Engineer: The target is a lysozyme from Lachnospiraceae, possibly just one domain of it: MIDVRRAVIKLDGFAEDDAEDIRRCLMTLYSVRVGEQPLDRDFGIDNSFLDRPVNIAKNLFALEVIEKTKKYEKRAEVDKVEYEFQKTGQMIPIIYLKKRGDEA

The starting nanobody, numbered sequentially along its chain, is: QVQLVESGGGLVQAGGSLRLSCAASGNIGKNNVRGWYRQTPGSQRELVATILPLANGKAGNTNYVDSVKGRFTISGDNAKNTVYLQMSSLKPEDTAVYYCNLMFIDPDTGRILEYWGQGTQVTVSS

A model of the two together, with the target as the first chain:
């Protein structure tokens, strides 16, 4: 049970103004479910695979976050995704991002 | 058509080491999740270690089951499309068939594609 709404975003190597803007964009991207934006149905996170066993769901969520960040936030690159387990049985994702390397 | 080829299994005494390899062929996308699982008779297949390579080809996040932390290391060689499991301080309870796993998102359909190797036996004797 990955609690995307409580995701923690850790940015490294960004100027403060850029970091705040990027964090805001990523919070929106990660909180919207795919298909919920009528003007862009790919925007957001596809949660359909998160009902798989937890060890597989963690890998698939991380892969989804990497692909959507690549598509929708060009200034940032996912470095790693970690999870903090809660007493409720939920996992809070911790998403580490760094400045995207040279990219077209 | 993706194929996974495992190698490196065998018989080893307790306290010894083995290095498993899993080479992938075919179109596996730039972002993929690789992993090692193991299965003993009468049990379900369990995760051992997983690695999430980043889009730029660098090694990404790694995860281990608690029973192997500090003893096993998963790593990758993106130039060879190969992942490794370095197993050290082996114990008889590590005896199992080890399977490599690959998952990636099909860019055409958006669906997750999952592939398994045929498995390699690791036997740790006391």
């Amino acid at each position: 049970m990955i609690d995307v709404r409580r995701a923690v975003i850790k940015l490294d190597g960004f100027a403060e103004d850029d970091a705040e803007d990027i964090r805001r964009c990523l919070m929106t991207l990660y909180s919207v479910r795919v298909g919920e934006q009528p003007l862009d149905r790919d925007f957001g996170i596809d949660n359909s695979f998160l009902d798989r066993p937890v060890n597989i769901a963690k890998n698939l969520f991380a892969l989804e976050v990497i692909e959507k960040t690549k598509k929708y936030e060009k200034r940032a690159e996912v470095d790693k995704v970690e999870y903090e387990f809660q007493k409720t049985g939920q996992m809070i994702p911790i998403i580490y991002l760094k400045k995207r390397g040279d990219e077209a | 058509q993706v194929q996974l080829v495992e190698s490196g299994g065998g018989l080893v005494q307790a306290g010894g080491s083995l290095r498993l390899s899993c080479a992938a062929s075919g179109n596996i996308g730039k972002n993929n999740v690789r992993g090692w699982y193991r299965q003993t008779p009468g049990s379900q297949r369990e995760l051992v270690a997983t690695i999430l390579p980043l889009a730029n080809g660098k090694a990404g996040n790694t995860n281990y089951v608690d029973s192997v932390k500090g003893r096993f290391t998963i790593s990758g060689d993106n130039a060879k499309n190969t992942v490794y499991l370095q197993m050290s301080s082996l114990k008889p309870e590590d005896t199992a068939v080890y399977y490599c796993n690959l998952m990636f998102i099909d860019p055409d359909t958006g669906r997750i594609l999952e592939y398994w190797g045929q498995g390699t036996q690791v036997t740790v004797s006391s």

Analyst: All structures and binding changes here are computed predictions, not measurements.

Engineer: In the binder's CDR3, I112 rests against target F49 and L60. Is I112R predicted to strengthen or weaken the complex?

Analyst: Strengthen it, so this variant becomes the reference. R112 keeps the L60 contact and hydrogen-bonds to target S48, despite the like charge of nearby R52. Arginine probably fits because its stem can lie against leucine while its tip reaches a polar partner.

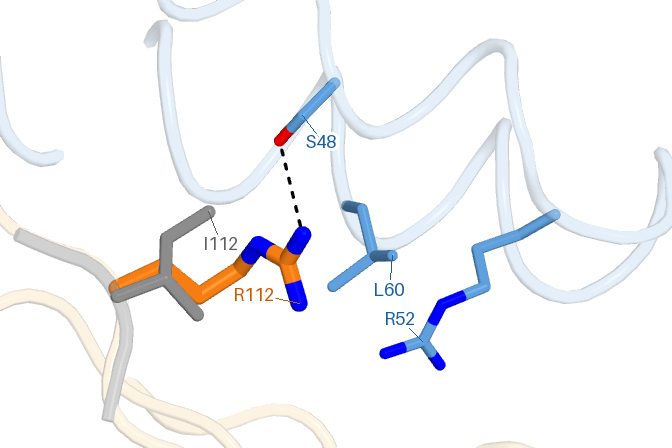
I112R near target S48, R52 and L60, with the old binder overlaid on the new pose; old side chains are gray, new ones orange and target residues blue. Throughout, dashed lines are the polar contacts of just the one model drawn; the discussion ignores those that don't recur across predictions.

Engineer: Binder N31 in CDR1 hydrogen-bonds to target E67, V33 contacts I56, N59, L60 and L63, and E114 in CDR3 forms a salt bridge with R52. Is N31D/V33L/E114Q a poorer predicted binder than the reference?

Analyst: Yes, far poorer, with no reliable pose. Three interface residues change together, so none can be singled out.

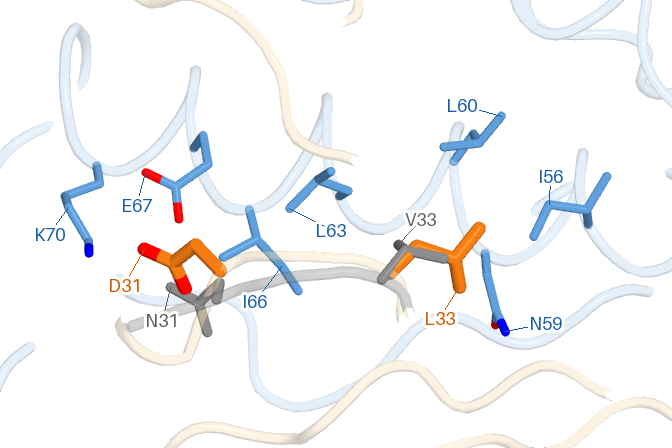
V33L and N31D overlaid on the earlier pose, near target N59, L63 and E67.

Engineer: Binder L52 in CDR2 meets target N59 and A62, I105 in CDR3 meets L63, E64 and E67, and R112 bonds to S48. Rate L52V/I105L/R112V: helps, hurts, or neutral?

Analyst: It hurts predicted binding badly, and the binder's placement becomes uncertain. Valine cannot make arginine's hydrogen bond, which may be part of the cost.

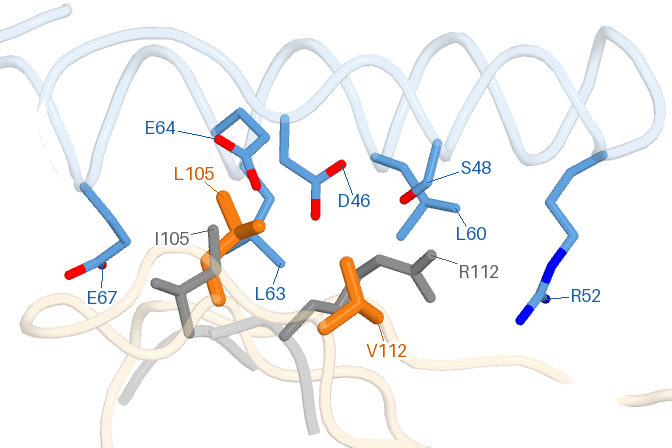
R112V and I105L overlaid on the earlier pose, near target S48, L60 and L63.

Engineer: G110 in the binder's CDR3 only grazes target D42 and K68. Would G110E be a step backward?

Analyst: Yes, predicted binding worsens. E110 gains a salt bridge to target K71 but presses against the negative D42. Repulsion, or the loss of glycine's flexibility, may outweigh the new pairing.

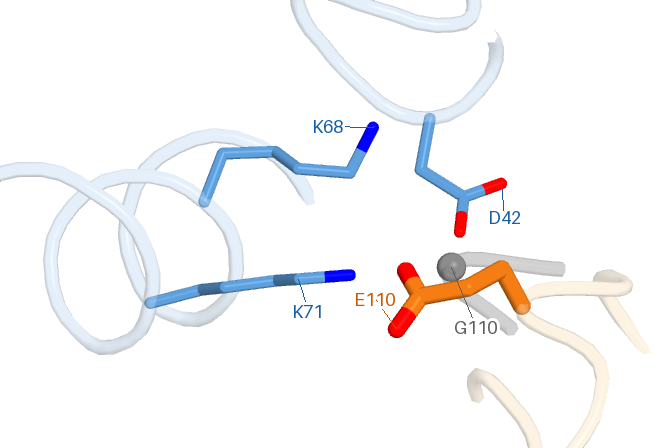
G110E with target D42, K68 and K71.

Engineer: Binder D108 in CDR3 skims target D42 and K71, while E114 pairs with R52. Suppose someone swaps in D108Y/E114Q. Is that an upgrade?

Analyst: No, a predicted downgrade. Y108 only brushes target K71, and neutral Q114 hardly reaches R52. The lost salt bridge is a plausible cause, though the tyrosine may contribute.

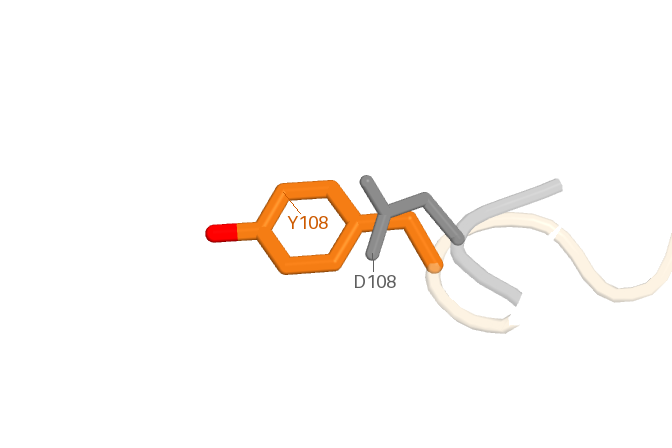
Close-up of D108Y, with no target residue near enough to draw.

Engineer: Binder V33 sits against the target helix from I56 to L63. In CDR3, F104 grazes target L63 and T109 grazes D42. Does V33P/F104L/T109L strengthen or weaken the modelled complex?

Analyst: It weakens it greatly, leaving no dependable pose. Proline may distort the backbone at a central contact, but it is not tested alone.

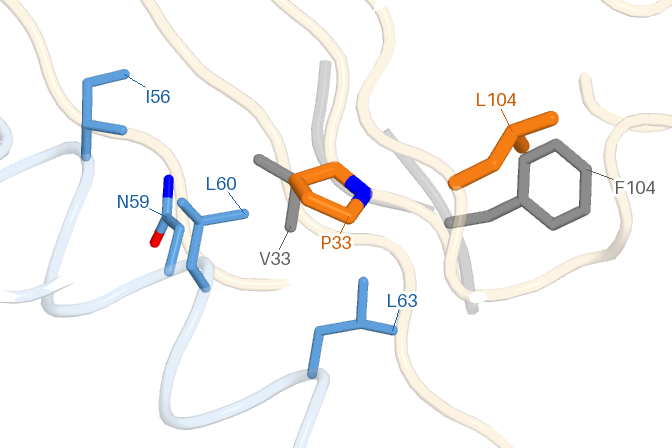
V33P and F104L with target I56, N59, L60 and L63.

Engineer: Binder P107 in CDR3 is just within reach of target K71, G110 skims D42 and K68, and E114 pairs with R52. Is P107S/G110R/E114D expected to bind more poorly?

Analyst: Yes, much more poorly, and no convincing arrangement emerges. Replacing proline and glycine could reshape the loop, and the shorter aspartate might fall short of target R52.

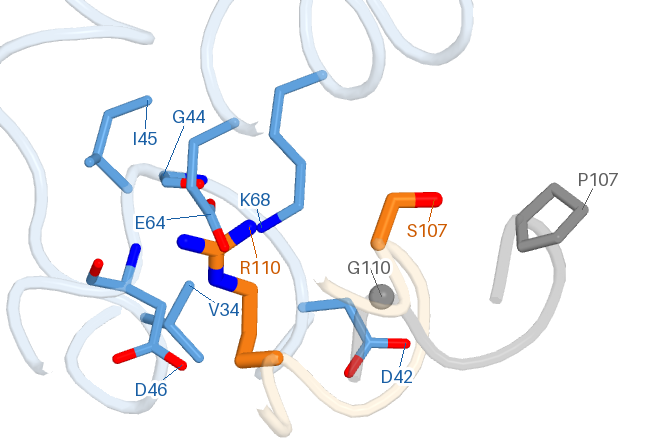
G110R and P107S overlaid on the earlier pose, near target D42, E64 and K68.

Engineer: Binder N31 bonds to target E67, V33 meets the helix around L60, and I105 lies on L63, E64 and E67. How does N31I/V33N/I105Y rate?

Analyst: It hurts, by prediction. I31 contacts target I66, N33 hydrogen-bonds to N59, and Y105 bonds to E64 and reaches K68. However, the E67 hydrogen bond goes, as do position 33's contacts with I56 and L63. The new bonds apparently cannot repay those losses.

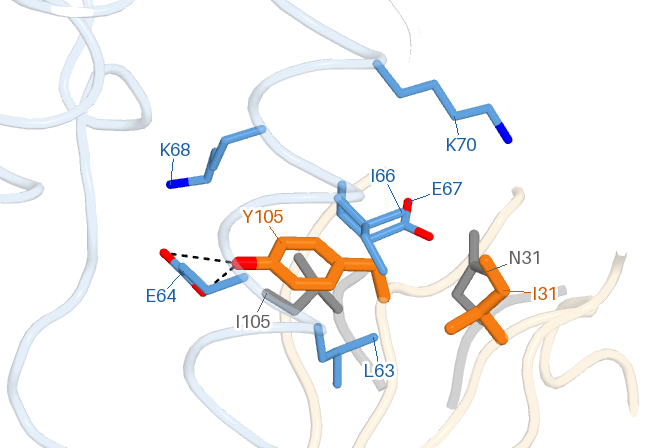
I105Y and N31I with target L63, E64, I66, E67 and K68.

Engineer: In the binder's CDR2, I51 grazes target N59, and L54 and A55 have no lasting contact. Would I51T/L54F/A55V set it back?

Analyst: No, the prediction is more like standing still. V55 reaches target I66, while T51 and F54 add no contact. Binder T50 gains contact with target N55, but framework N63 and Y64 lose hydrogen bonds to it, so the changes may cancel.

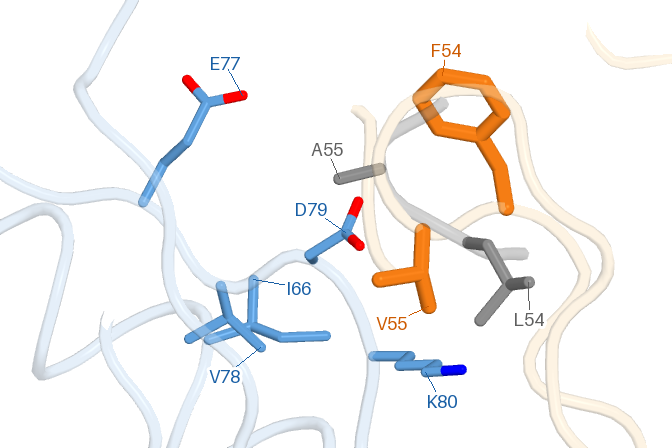
A55V and L54F with target I66, D79 and K80.

Engineer: Binder T50 in CDR2 touches target I56 and hydrogen-bonds to N59, N31 bonds to E67, and F104 skims L63. Would N31T/T50F/F104P be an upgrade?

Analyst: No, a steep predicted downgrade, without a trustworthy pose. Phenylalanine cannot make threonine's hydrogen bond and may be too bulky, though either other substitution could also be responsible.

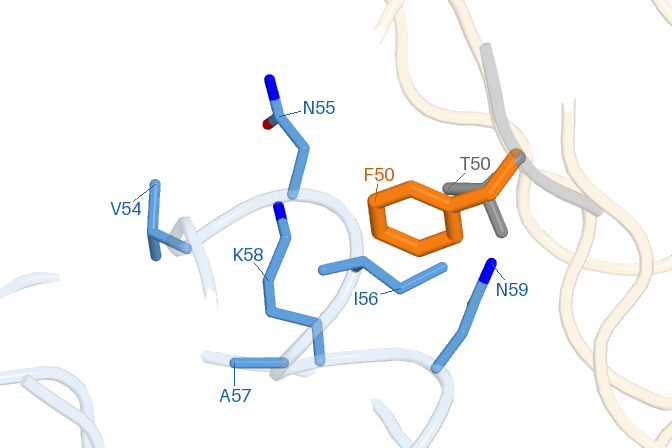
T50F overlaid on the earlier pose, near target N55, I56 and N59.

Engineer: Binder V33 and T50 both contact target I56 and N59, and V33 also reaches L60 and L63. Does V33L/T50E strengthen or weaken things?

Analyst: It sharply weakens the predicted complex. E50 still hydrogen-bonds to target N59, but L33 touches only N59, and both lose I56, as does framework L47. Longer side chains here probably hold the binder off the helix's hydrophobic face.

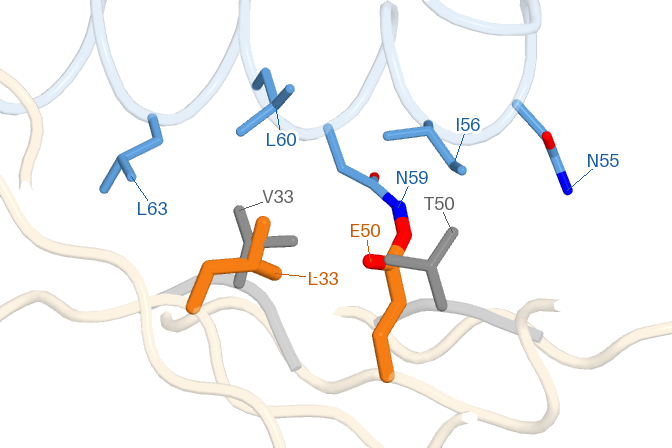
V33L and T50E with target I56, N59, L60 and L63.

Engineer: Binder G29 in CDR1 has no stable contact, I105 lies on target L63, E64 and E67, and R112 meets S48 and L60. Is G29S/I105L/R112V poorer than the reference?

Analyst: Yes, predicted to be far poorer, and the pose shifts. S29 grazes target E67, L105 keeps L63 and E67, and V112 keeps only L60. Losing the S48 bond is a reasonable suspect, given the earlier gain from arginine.

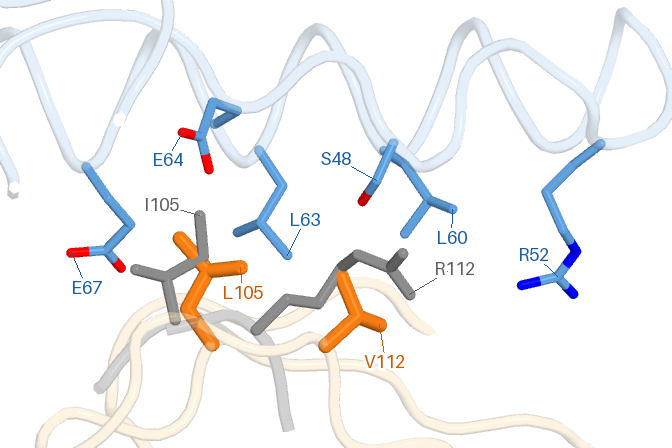
I105L and R112V with target S48, L60, L63 and E67.

Engineer: Binder I51 and P107 only brush target N59 and K71, respectively. Does I51T/P107Q help, hurt, or neither?

Analyst: It helps predicted binding, and both substitutions enter the reference. T51 still only brushes target N59, and Q107 skims E67 and K71. Elsewhere, binder K58 gains a salt bridge to target D79 and framework N61 meets N59, while two hydrogen bonds to N55 disappear. The benefit may be indirect, through how the loops settle.

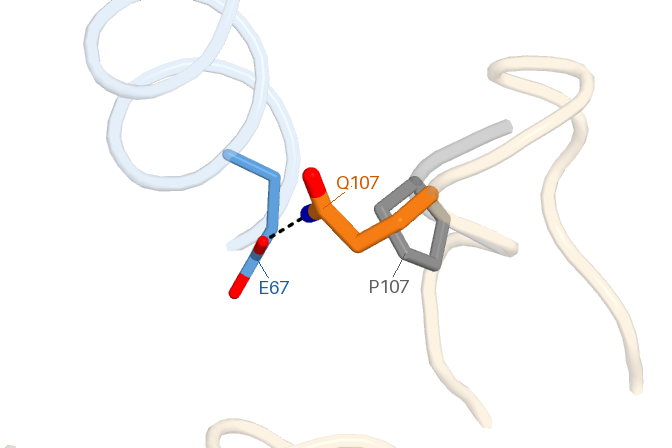
P107Q beside target E67.

Engineer: Binder N31 still bonds to target E67, and I105 now contacts L63 and E67. Would N31D/I105L be a step backward?

Analyst: Yes, predicted binding falls a long way. L105 adds contact with target E64, and D31 forms a salt bridge with K70. But D31 also puts a negative charge against E67, which looks the likelier problem.

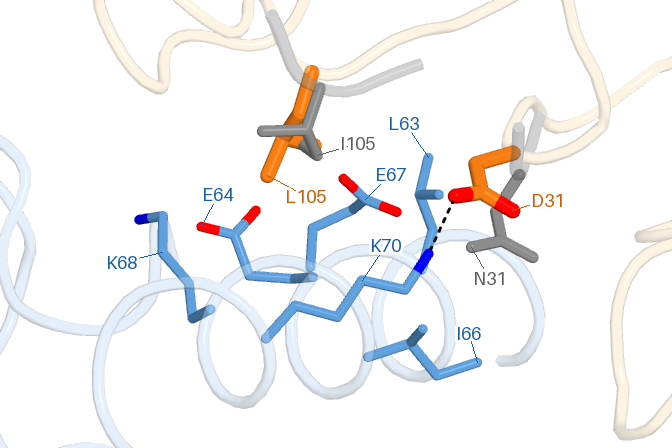
I105L and N31D with target L63, E64, E67 and K70.

Engineer: Binder P53 and A55 in CDR2 and L113 in CDR3 make no consistent target contact. Suppose P53M/A55P/L113K goes in. An upgrade?

Analyst: No, more of a wash in the prediction, so the reference stays. The new residues make no lasting contact either, which probably explains the tolerance.

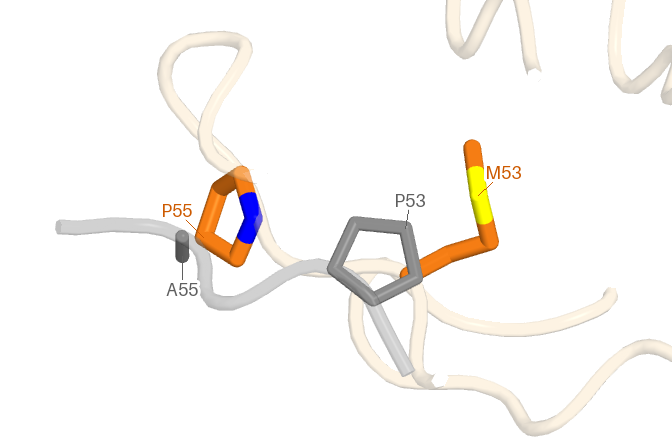
Close-up of P53M and A55P, with no target residue near enough to draw.

Engineer: In CDR1, binder K30 sits near the likewise positive target K70, and N31 bonds to E67. Does K30L/N31P strengthen or weaken the complex?

Analyst: It is predicted to weaken it severely, with no credible pose. Leucine removes a possible repulsion, but proline cannot donate a hydrogen bond and may bend the loop.

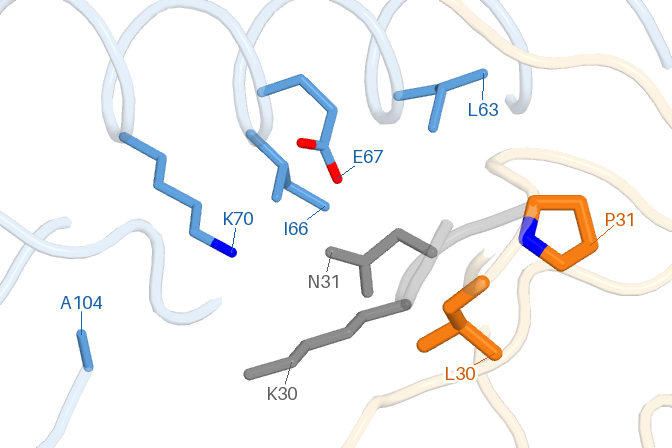
N31P and K30L overlaid on the earlier pose, near target I66, E67 and K70.

Engineer: Binder V33 contacts target N59, L60 and L63, and T50 contacts N55, I56 and N59. R112 meets S48 and L60 and now forms salt bridges with D46 and E64. Is V33F/T50I/R112L a poorer binder?

Analyst: Yes, a much poorer one by prediction, with its position unresolved. These hydrophobic replacements add bulk at 33 and remove polar groups at 50 and 112, any of which could matter.

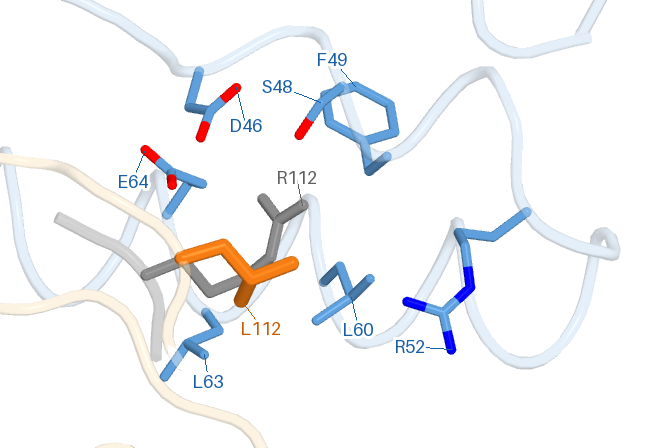
R112L overlaid on the earlier pose, near target D46, S48, L60 and E64.

Engineer: Binder L54 grazes target I66, D79 and K80, I105 contacts L63 and E67, and L113 has no regular partner. How would you rate L54T/I105L/L113K?

Analyst: It helps in the prediction, and all three join the reference. L105 adds target E64, T54 only grazes I66, and K113 stays out of contact. Binder A59 gains contact with target I66, though R112 loses its D46 salt bridge. Leucine may fit the helix better, but no substitution is isolated. Its presence in earlier losing variants evidently does not rule it out.

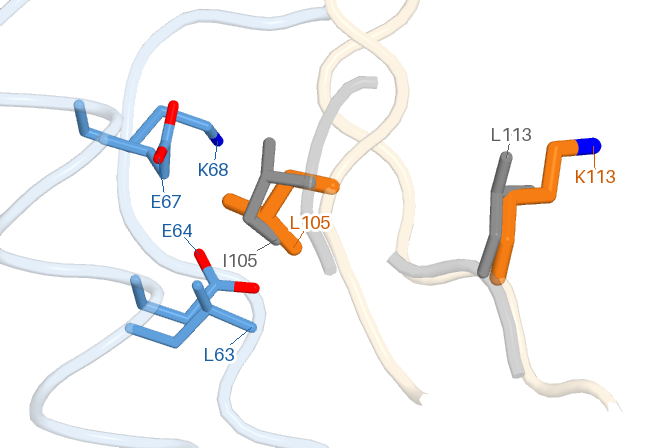
I105L and L113K with target L63, E64, E67 and K68.

Engineer: Binder N31 retains its hydrogen bond to target E67. Would N31D alone be a step backward?

Analyst: Yes, predicted binding worsens greatly. D31 again pairs with target K70 while pressing against E67. With almost no change in size, the likely cause is trading a hydrogen-bond donor for a repelling charge. That could also account for much of the N31D/I105L loss.

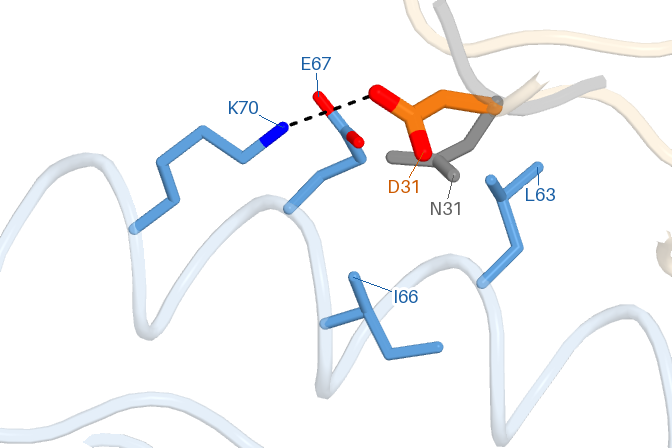
N31D with target L63, I66, E67 and K70.

Engineer: Which design comes out best overall?

Analyst: The one carrying I51T/L54T/I105L/P107Q/I112R/L113K. It is predicted to bind far better than the start, with a confidently modelled interface. Its sequence is: QVQLVESGGGLVQAGGSLRLSCAASGNIGKNNVRGWYRQTPGSQRELVATTLPTANGKAGNTNYVDSVKGRFTISGDNAKNTVYLQMSSLKPEDTAVYYCNLMFLDQDTGRRKEYWGQGTQVTVSS

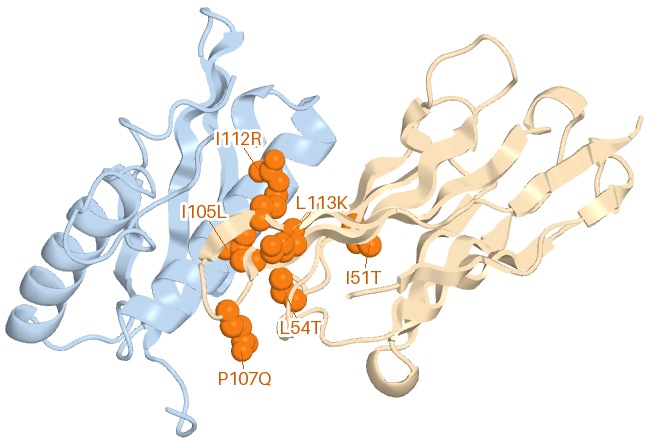
The final complex, with the target pale blue, the binder pale orange and side chains that differ from the start as orange spheres.

Engineer: What does this target want from a binder?

Analyst: The predictions favor a close fit along the target helix from N55 to E67. Binder V33, L52, M103 and L105 supply hydrophobic contact around target L60 and L63, while small, polar T50 hydrogen-bonds to N59. Binder N56 and K58 extend the interface to target D79.

Around that core, they favor neutral N31 bonding to target E67, long R112 reaching S48 across L60, and acidic E114 pairing with R52. The evidence is firmest at 31 and 112, where single substitutions are compared.

They disfavor aspartate at binder position 31 and glutamate at 110, where a new salt bridge comes with an acidic neighbor. Bulkier residues at 33 and 50 also look risky, though they appear only in combinations. Peripheral binder positions such as 53 to 55 and 113 seem to leave the most freedom.